# Substitutions in a nanobody against YafQ

This site on the bacterial mRNA interferase YafQ poses a problem of mixed chemistry. Its helices and strands place aromatic and aliphatic side chains beside lysines, carboxylates and threonines. A binder has to cover the nonpolar surface while leaving polar groups with either a partner or access to water. The binder here is a nanobody of 120 residues, with binding loops CDR1, CDR2 and CDR3.

Target sequence: MLIIQTTKQFEKDYKKIFKSGQKDMEKIKKIMTQLANSEQLEEKHRDHILIGNHIGRRECHIESDWLLIYRFIDEDKIRFERTGSHSELFS

Starting nanobody: QVQLVESGGGLVQAGGSLRLSCAASGSTISTYLLGWYRQAPGKQREVVATSTPSGDTDYADSVKGRFTISRDNDKNTVDLQMNNLKPEDTADYYCRAQDFFGLVPNGDYWGQGTQVTVSS

Folding the sequences together gives this model.
């Protein structure tokens, strides 16, 4: 199991979504656990690398407009960096 | 299951310094809200300092500028550096790890405590 790291902005993003009460947080917990266990996600989550300004980062979809931005660090860590809607993360 | 073991407590003169350490075992604490708490005789347990998974810190007003919490997720530890100690800092000090993201059911763990006595 990879060592999980988070950014300060991920902590804020996560707390905002949690407090909204509008999202099923079990979905993001499941995906985070799968990624930390080096499991391949189902195709519906559209896990892929990002390019350009976001090189080295990966994106997957918790839901169609609920994204999770992360990266692998060294050979033993995963860092969750952002979560939220496409407009929140890329505007 | 996470097990927390505090160390570094003892007797120190007012104005002195002491470093408390909390070693975690059983699981990594990288996703936990870590904290130091204290309880003086006859008083309620109070929070002293906390550190989020990313290392964002918060302190009780009574210790700001004197105490520093630091975490090391690679070593699975959290420390409390206590400077300019005062007799009113005398208490049992406890380490706590709380599930921050909801990834661990019932993830709320306490250490056994370490005694700090500050003499005048």
């Amino acid at each position: 199991m990879l060592i999980i790291q988070t950014t300060k902005q991920f902590e804020k993003d996560y707390k905002k979504i949690f407090k909204s009460g509008q999202k099923d947080m079990e979905k993001i917990k499941k995906i985070m656990t799968q990624l930390a266990n080096s499991e391949q996600l189902e195709e519906k989550h559209r896990d892929h690398i990002l390019i350009g300004n976001h090189i080295g980062r990966r994106e997957c979809h918790i839901e169609s407009d609920w994204l999770l931005i992360y990266r692998f660090i060294d050979e033993d860590k995963i860092r969750f960096e952002r979560t939220g809607s496409h407009s929140e993360l890329f505007s | 299951q996470v097990q927390l073991v505090e160390s570094g407590g003892g007797l120190v003169q007012a104005g002195g310094s002491l470093r408390l350490s909390c070693a975690a075992s059983g699981s990594t604490i990288s996703t936990y809200l870590l904290g130091w708490y204290r309880q003086a005789p006859g008083k309620q347990r109070e929070v002293v300092a906390t550190s989020t998974p990313s290392g964002d810190t918060d302190y009780a007003d009574s210790v700001k500028g004197r105490f520093t919490i630091s975490r090391d997720n690679d070593k699975n530890t959290v420390d409390l550096q206590m400077n300019n100690l005062k007799p009113e800092d005398t208490a049992d000090y406890y380490c706590r790890a709380q599930d921050f993201f909801g990834l661990v059911p019932n993830g709320d763990y306490w250490g056994q405590g370490t005694q700090v006595t500050v003499s005048s």

Structures and binding outcomes alike are computed, not measured, with each outcome reflecting how a model rates the interface. Numbering is sequential along each chain and follows no antibody scheme. Each mutant is built from the best design so far and compared with it.

## S30D

S30D, in CDR1, is predicted to weaken binding and is not kept. The serine forms a hydrogen bond to the backbone of target I4, whereas the aspartate mutant cannot be placed reliably on the target. A hydroxyl can donate a hydrogen bond, but a carboxylate cannot and costs more to remove from water, which may make it a poor partner for this strand.

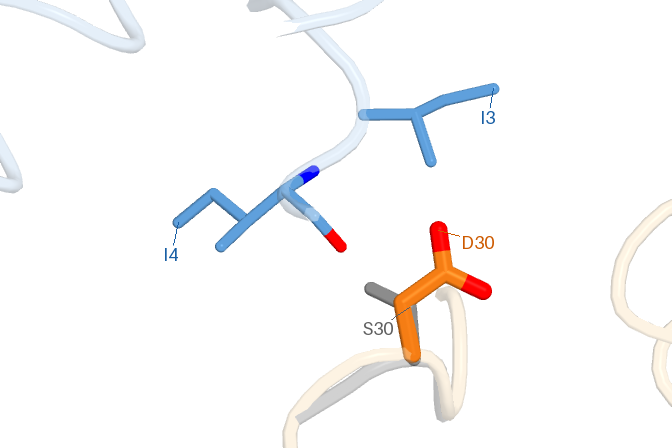
S30D laid onto the earlier design's pose near target I3 and I4, with the old side chain gray, the new one orange and target residues blue. These views use one predicted model apiece and draw its polar contacts as dashes; the description keeps to bonds found in a majority of the models.

## T28Y

With T28Y, also in CDR1, predicted binding is essentially unchanged. The threonine has no consistent contact with the target, while the longer tyrosine reaches target I3. That added contact brings no evident benefit here, and the starting design remains the best design so far.

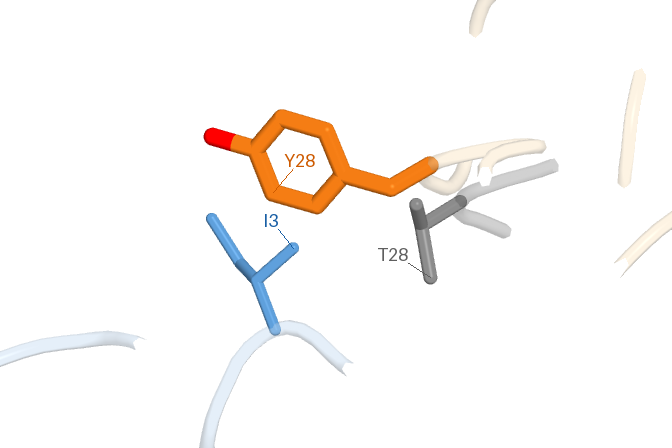
T28Y beside target I3.

## F101L

F101L, in CDR3, ranks far worse and is dropped. The phenylalanine lies against target T6, F10, E11 and Y14, and its backbone forms a hydrogen bond with that tyrosine. With leucine, no dependable binding arrangement emerges. Leucine is also nonpolar, so the size and flat face of the ring probably matter among these aromatic neighbors.

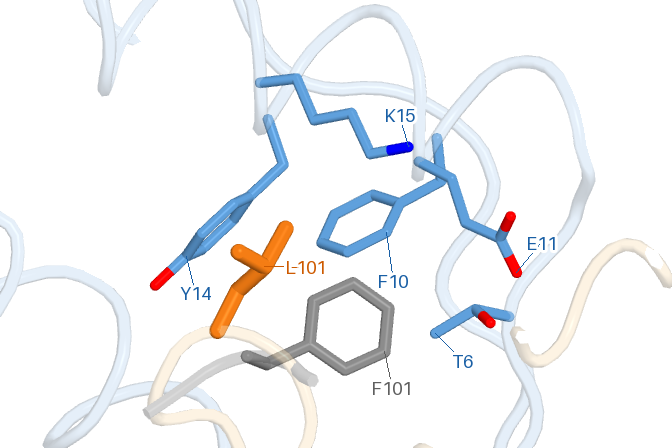
F101L with target T6, F10, E11, Y14 and K15.

## L103T

Predicted binding is sharply reduced by L103T, in CDR3, so the leucine stays. It rests against target K29 and M32, whereas the threonine mutant has no well-defined position on the target. Methionine and the hydrocarbon stem of lysine both offer nonpolar surface, and threonine is plausibly too short and polar to cover it.

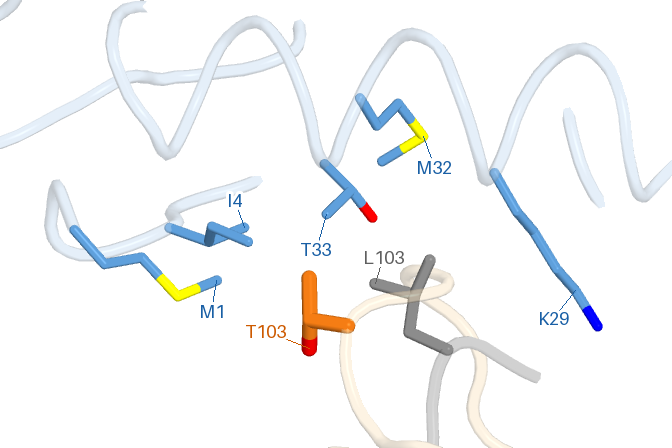
L103T with target M1, I4, K29, M32 and T33.

## F101I

F101I is predicted to weaken binding greatly and is discarded. The ring's fit against target T6, F10, E11 and Y14 gives way to a complex too uncertain to read. Isoleucine branches closer to the backbone than leucine does, yet both rank far below phenylalanine, which suggests that hydrophobicity alone is insufficient here.

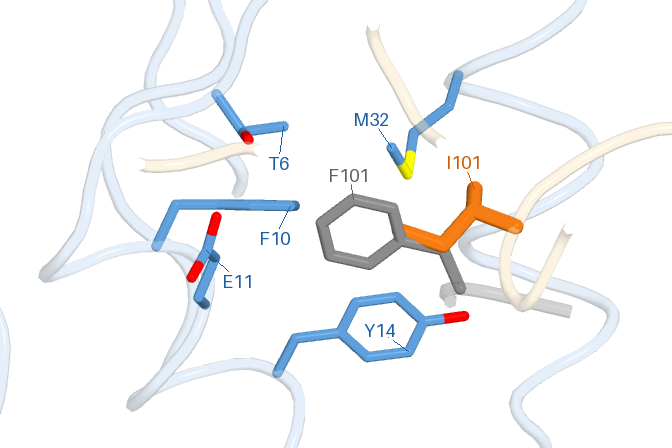
F101I laid onto the earlier design's pose, with target T6, F10, E11, Y14 and M32.

## P53R

The CDR2 mutant P53R ranks far worse and is not carried forward. Proline only grazes target T6 and E11, but with arginine the model finds no convincing placement for the nanobody. The proline sits between binder T52 and S54, which both form hydrogen bonds to target E11. Its ring may hold that turn in shape, and a long arginine may also be hard to accommodate.

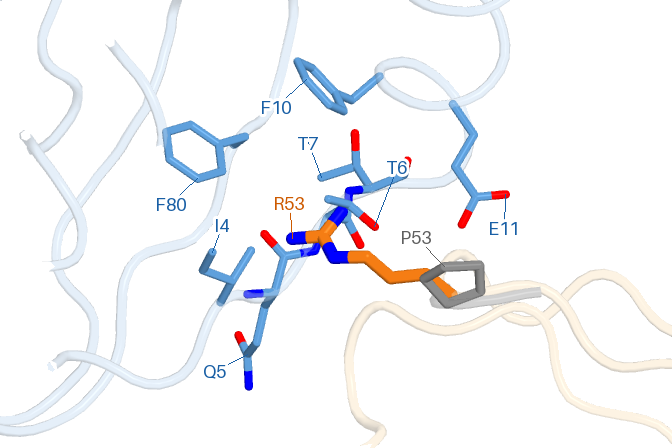
P53R laid onto the earlier design's pose, with target I4, Q5, T6, T7, F10, E11 and F80.

## S30A and F101L

When S30A is combined with F101L, predicted binding is much weaker, and neither is kept. The pair removes the hydroxyl that bonds to the backbone of target I4 and the ring that meets target F10 and Y14, leaving no trustworthy complex. F101L already causes a large loss alone, so this mutant says little about alanine at binder position 30.

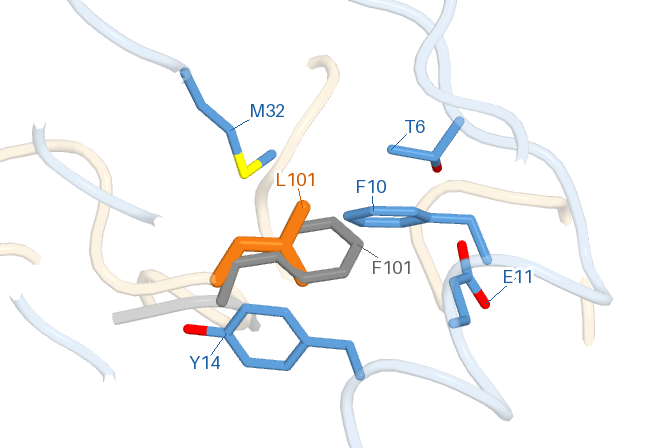
F101L in the double mutant, with target T6, F10, E11, Y14 and M32.

## T28Y and D56T

Together, T28Y and D56T are predicted to strengthen binding, and this mutant becomes the best design so far. Binder Y28 again reaches target I3. In CDR2, the aspartate lies against target K8 and forms a salt bridge with it, while the threonine only brushes target K8 and E11.

Since T28Y alone makes little difference, the gain points to D56T, at least in the presence of the tyrosine. An exposed salt bridge can be worth little, and a neutral residue may avoid repulsion from the nearby target E11.

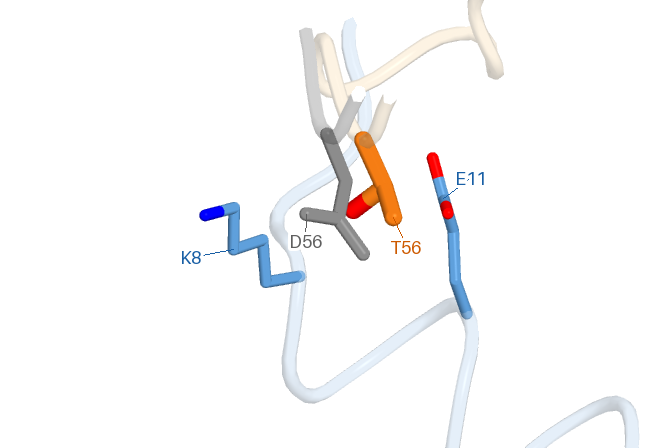
D56T with target K8 and E11.

## L103W

Predicted binding is improved by L103W, which joins T28Y and D56T in the best design so far. Tryptophan keeps the leucine's contacts with target K29 and M32 and extends to target I4. It also forms a hydrogen bond with target Y14, while its backbone bonds to target K29. The indole seems well suited to this patch, offering a broad nonpolar face and an NH that can pair with a tyrosine hydroxyl.

Elsewhere, binder S54 shifts its packing from target K8 to T7. The nanobody's framework residue D74 gains a salt bridge with target K77, though it also approaches the like charge of target D76.

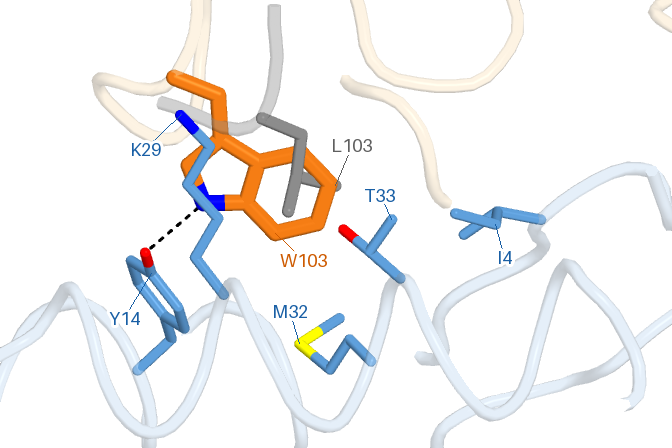
L103W with target I4, Y14, K29, M32 and T33.

## Q98E

Q98E, in CDR3, ranks far better and is added to the best design so far. Neither glutamine nor glutamate makes a lasting contact with the target, so direct contacts do not explain the result. The visible change is in CDR1, where binder Y28 now lies against target M1, I4 and T33. The glutamate may alter how the loops sit, or its charge may suit a lysine-rich site from a distance, but both ideas are conjecture.

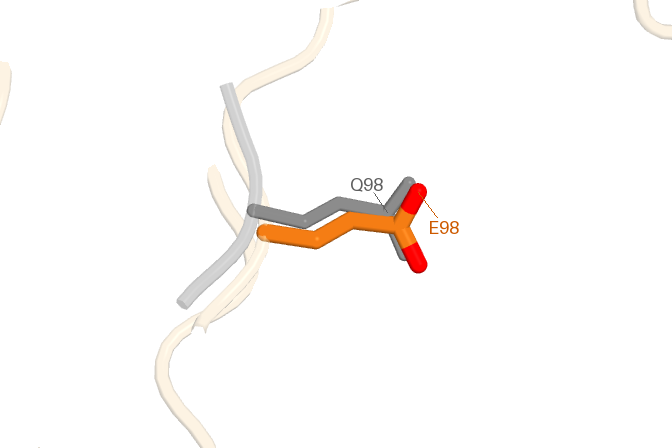
Q98E, with no target residue close enough to be drawn.

## F101K

F101K greatly reduces predicted binding and is set aside. In the best design so far, the phenylalanine contacts target T6, F10 and Y14, with its backbone still bonded to the last of these. The lysine mutant settles into no reliable pose. Like leucine and isoleucine, lysine lacks the ring, and it would probably pay a further cost for bringing a charge into an aromatic patch.

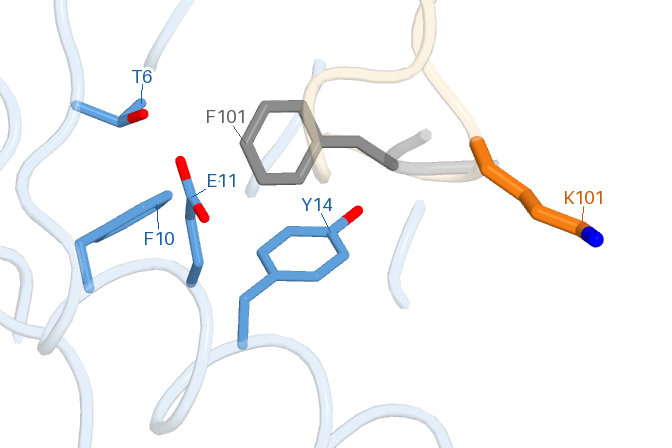
F101K with target T6, F10, E11 and Y14.

## Y28S and W103L

The double mutant carrying Y28S and W103L ranks far worse, so both aromatic residues stay. Where binder Y28 covers target M1, I4 and T33, serine only skims target I3. Binder W103 spans target I4, K29, M32 and T33 and bonds to target Y14, but leucine retains only packing against target K29.

Binder S54 regains target K8, the backbone of binder G102 bonds to target K29 again, and binder D74 moves away from target D76. These shifts apparently do not offset the lost packing, although the loss cannot be divided between the two substitutions.

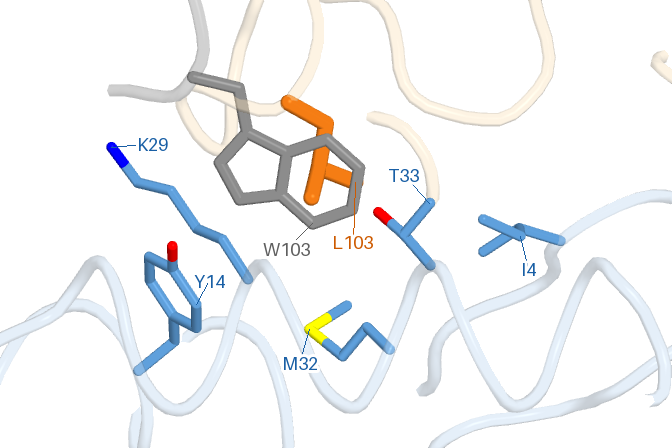
W103L in the mutant that also carries Y28S, with target I4, Y14, K29, M32 and T33.

## Y28D

Predicted binding is far weaker with Y28D, which is not kept. The tyrosine's contacts with target M1, I4 and T33 disappear, and aspartate makes no persistent contact in their place. Binder W103 also loses its packing against target I4 and T33, suggesting that the two rings support each other over a shared patch. Tyrosine makes little difference in the starting design, so either its value depends on the later substitutions or a short, charged side chain is especially unsuitable here.

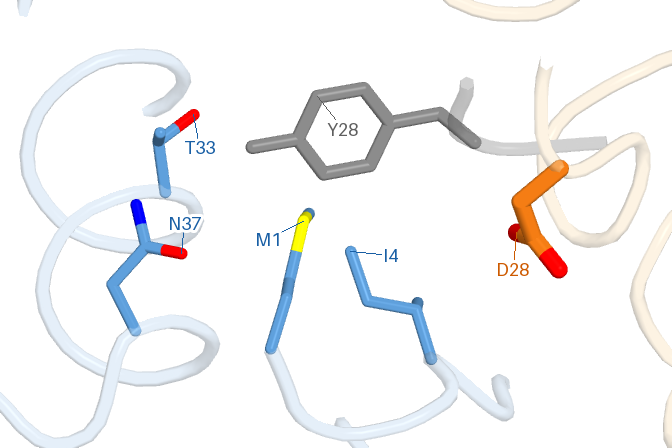
Y28D with target M1, I4, T33 and N37.

## T56D and W103L

Restoring two starting residues through T56D and W103L is predicted to weaken binding substantially, and the best design so far stands. The aspartate recovers its salt bridge with target K8 but sits near the like charge of target E11, both of which threonine scarcely meets. Leucine still touches target K29 and M32 but lacks the tryptophan's hydrogen bonds and its reach to target I4 and T33.

Binder Y28 slips from target M1, I4 and T33 back to I3, and binder S54 again meets target K8. The tyrosine's movement fits a coupling between CDR1 and CDR3, though neither substitution is isolated here.

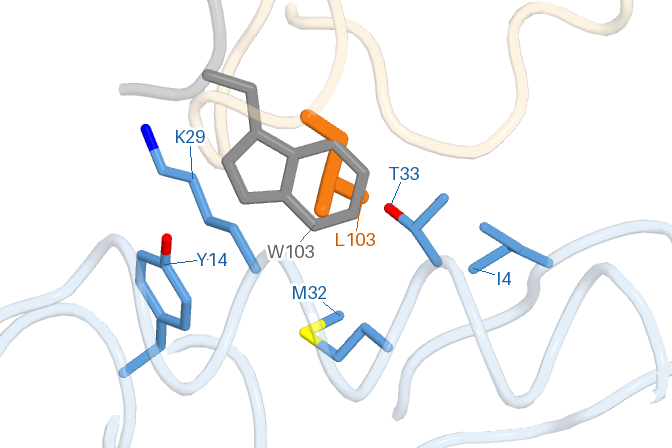
W103L in the mutant that also carries T56D, with target I4, Y14, K29, M32 and T33.

## T52R and S54A

T52R with S54A, both in CDR2, ranks far worse and is dropped. Binder T52 forms a hydrogen bond to target E11, while binder S54 bonds to it through both side chain and backbone and rests against target T7 and E11. The mutant's placement is too uncertain to assign contacts. Losing the hydroxyls around the carboxylate is a likely cause, but the bulk of arginine could also contribute, and the two effects cannot be separated.

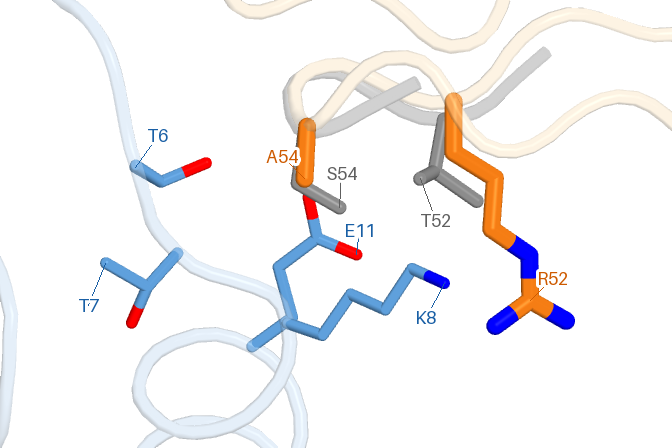
T52R and S54A with target T6, T7, K8 and E11.

## P53Y

With P53Y, predicted binding falls steeply, so the proline is retained. Its light contact with target T6 and E11 is replaced by a complex the model cannot resolve with confidence. As with arginine, the cause could be crowding, the loss of proline's backbone restraint, or both.

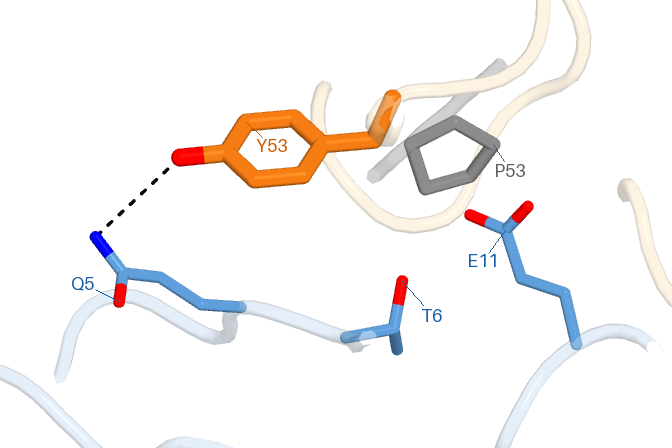
P53Y with target Q5, T6 and E11.

## P53S

P53S ranks far worse and is not adopted. Serine forms a hydrogen bond to target T6, which proline hardly touches, but the surrounding contacts rearrange. Binder S54 trades packing against target E11 for K8, while binder T52 gains packing against that glutamate. Target I4 gains packing from binder S30 and loses it from binder T31 and W103.

Serine is small, so bulk cannot explain every loss at this position. The inference that fits arginine, tyrosine and serine alike is that proline maintains a useful loop shape.

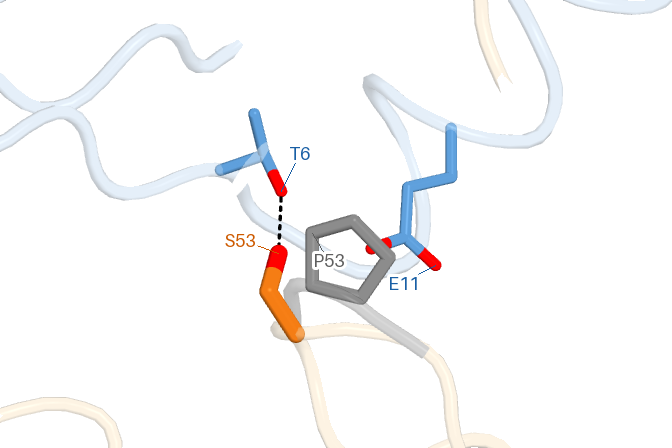
P53S with target T6 and E11.

## The design with T28Y, D56T, Q98E and L103W

The best design overall carries T28Y, D56T, Q98E and L103W. Its predicted binding is far stronger than that of the starting nanobody, and its interface is modelled with confidence.

Final nanobody: QVQLVESGGGLVQAGGSLRLSCAASGSYISTYLLGWYRQAPGKQREVVATSTPSGTTDYADSVKGRFTISRDNDKNTVDLQMNNLKPEDTADYYCRAEDFFGWVPNGDYWGQGTQVTVSS

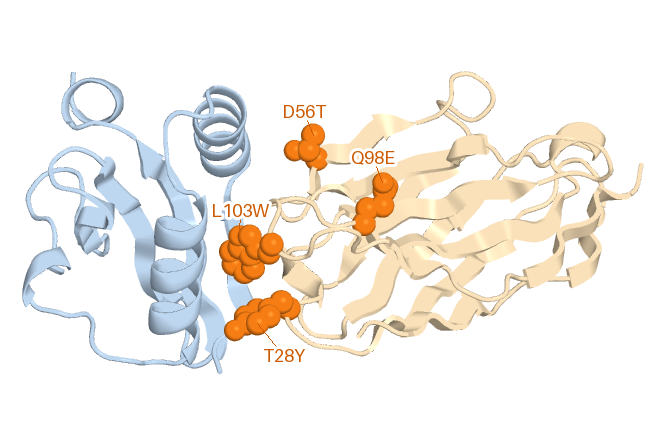
The whole final complex, with the target pale blue, the binder pale orange and the side chains of T28Y, D56T, Q98E and L103W as orange spheres.

## What this target wants from a binder

The predictions favor aromatic side chains over the site's nonpolar surface. In CDR3, they favor phenylalanine at 101 against target T6, F10 and Y14, and tryptophan at 103 across target I4, K29, M32 and T33, with a hydrogen bond to target Y14. In the final design, tyrosine at binder position 28 extends this cover over target M1, I4 and T33.

At the polar parts of the site, the predictions favor small hydroxyl side chains. Binder S30 meets the backbone of target I4, with binder T31 packed alongside, and binder T52 and S54 engage target E11 with a proline between them. Threonine is preferred to aspartate at binder position 56, and glutamate to glutamine at 98, although the latter preference has no direct contact to explain it.

The changes to avoid, by these predictions, are aliphatic or charged replacements for binder F101, smaller residues at 103, aspartate at 28 or 30, replacement of P53, and removal of the hydroxyls at 52 and 54 together. An added hydrogen bond or salt bridge does not ensure stronger predicted binding, especially when packing is lost elsewhere.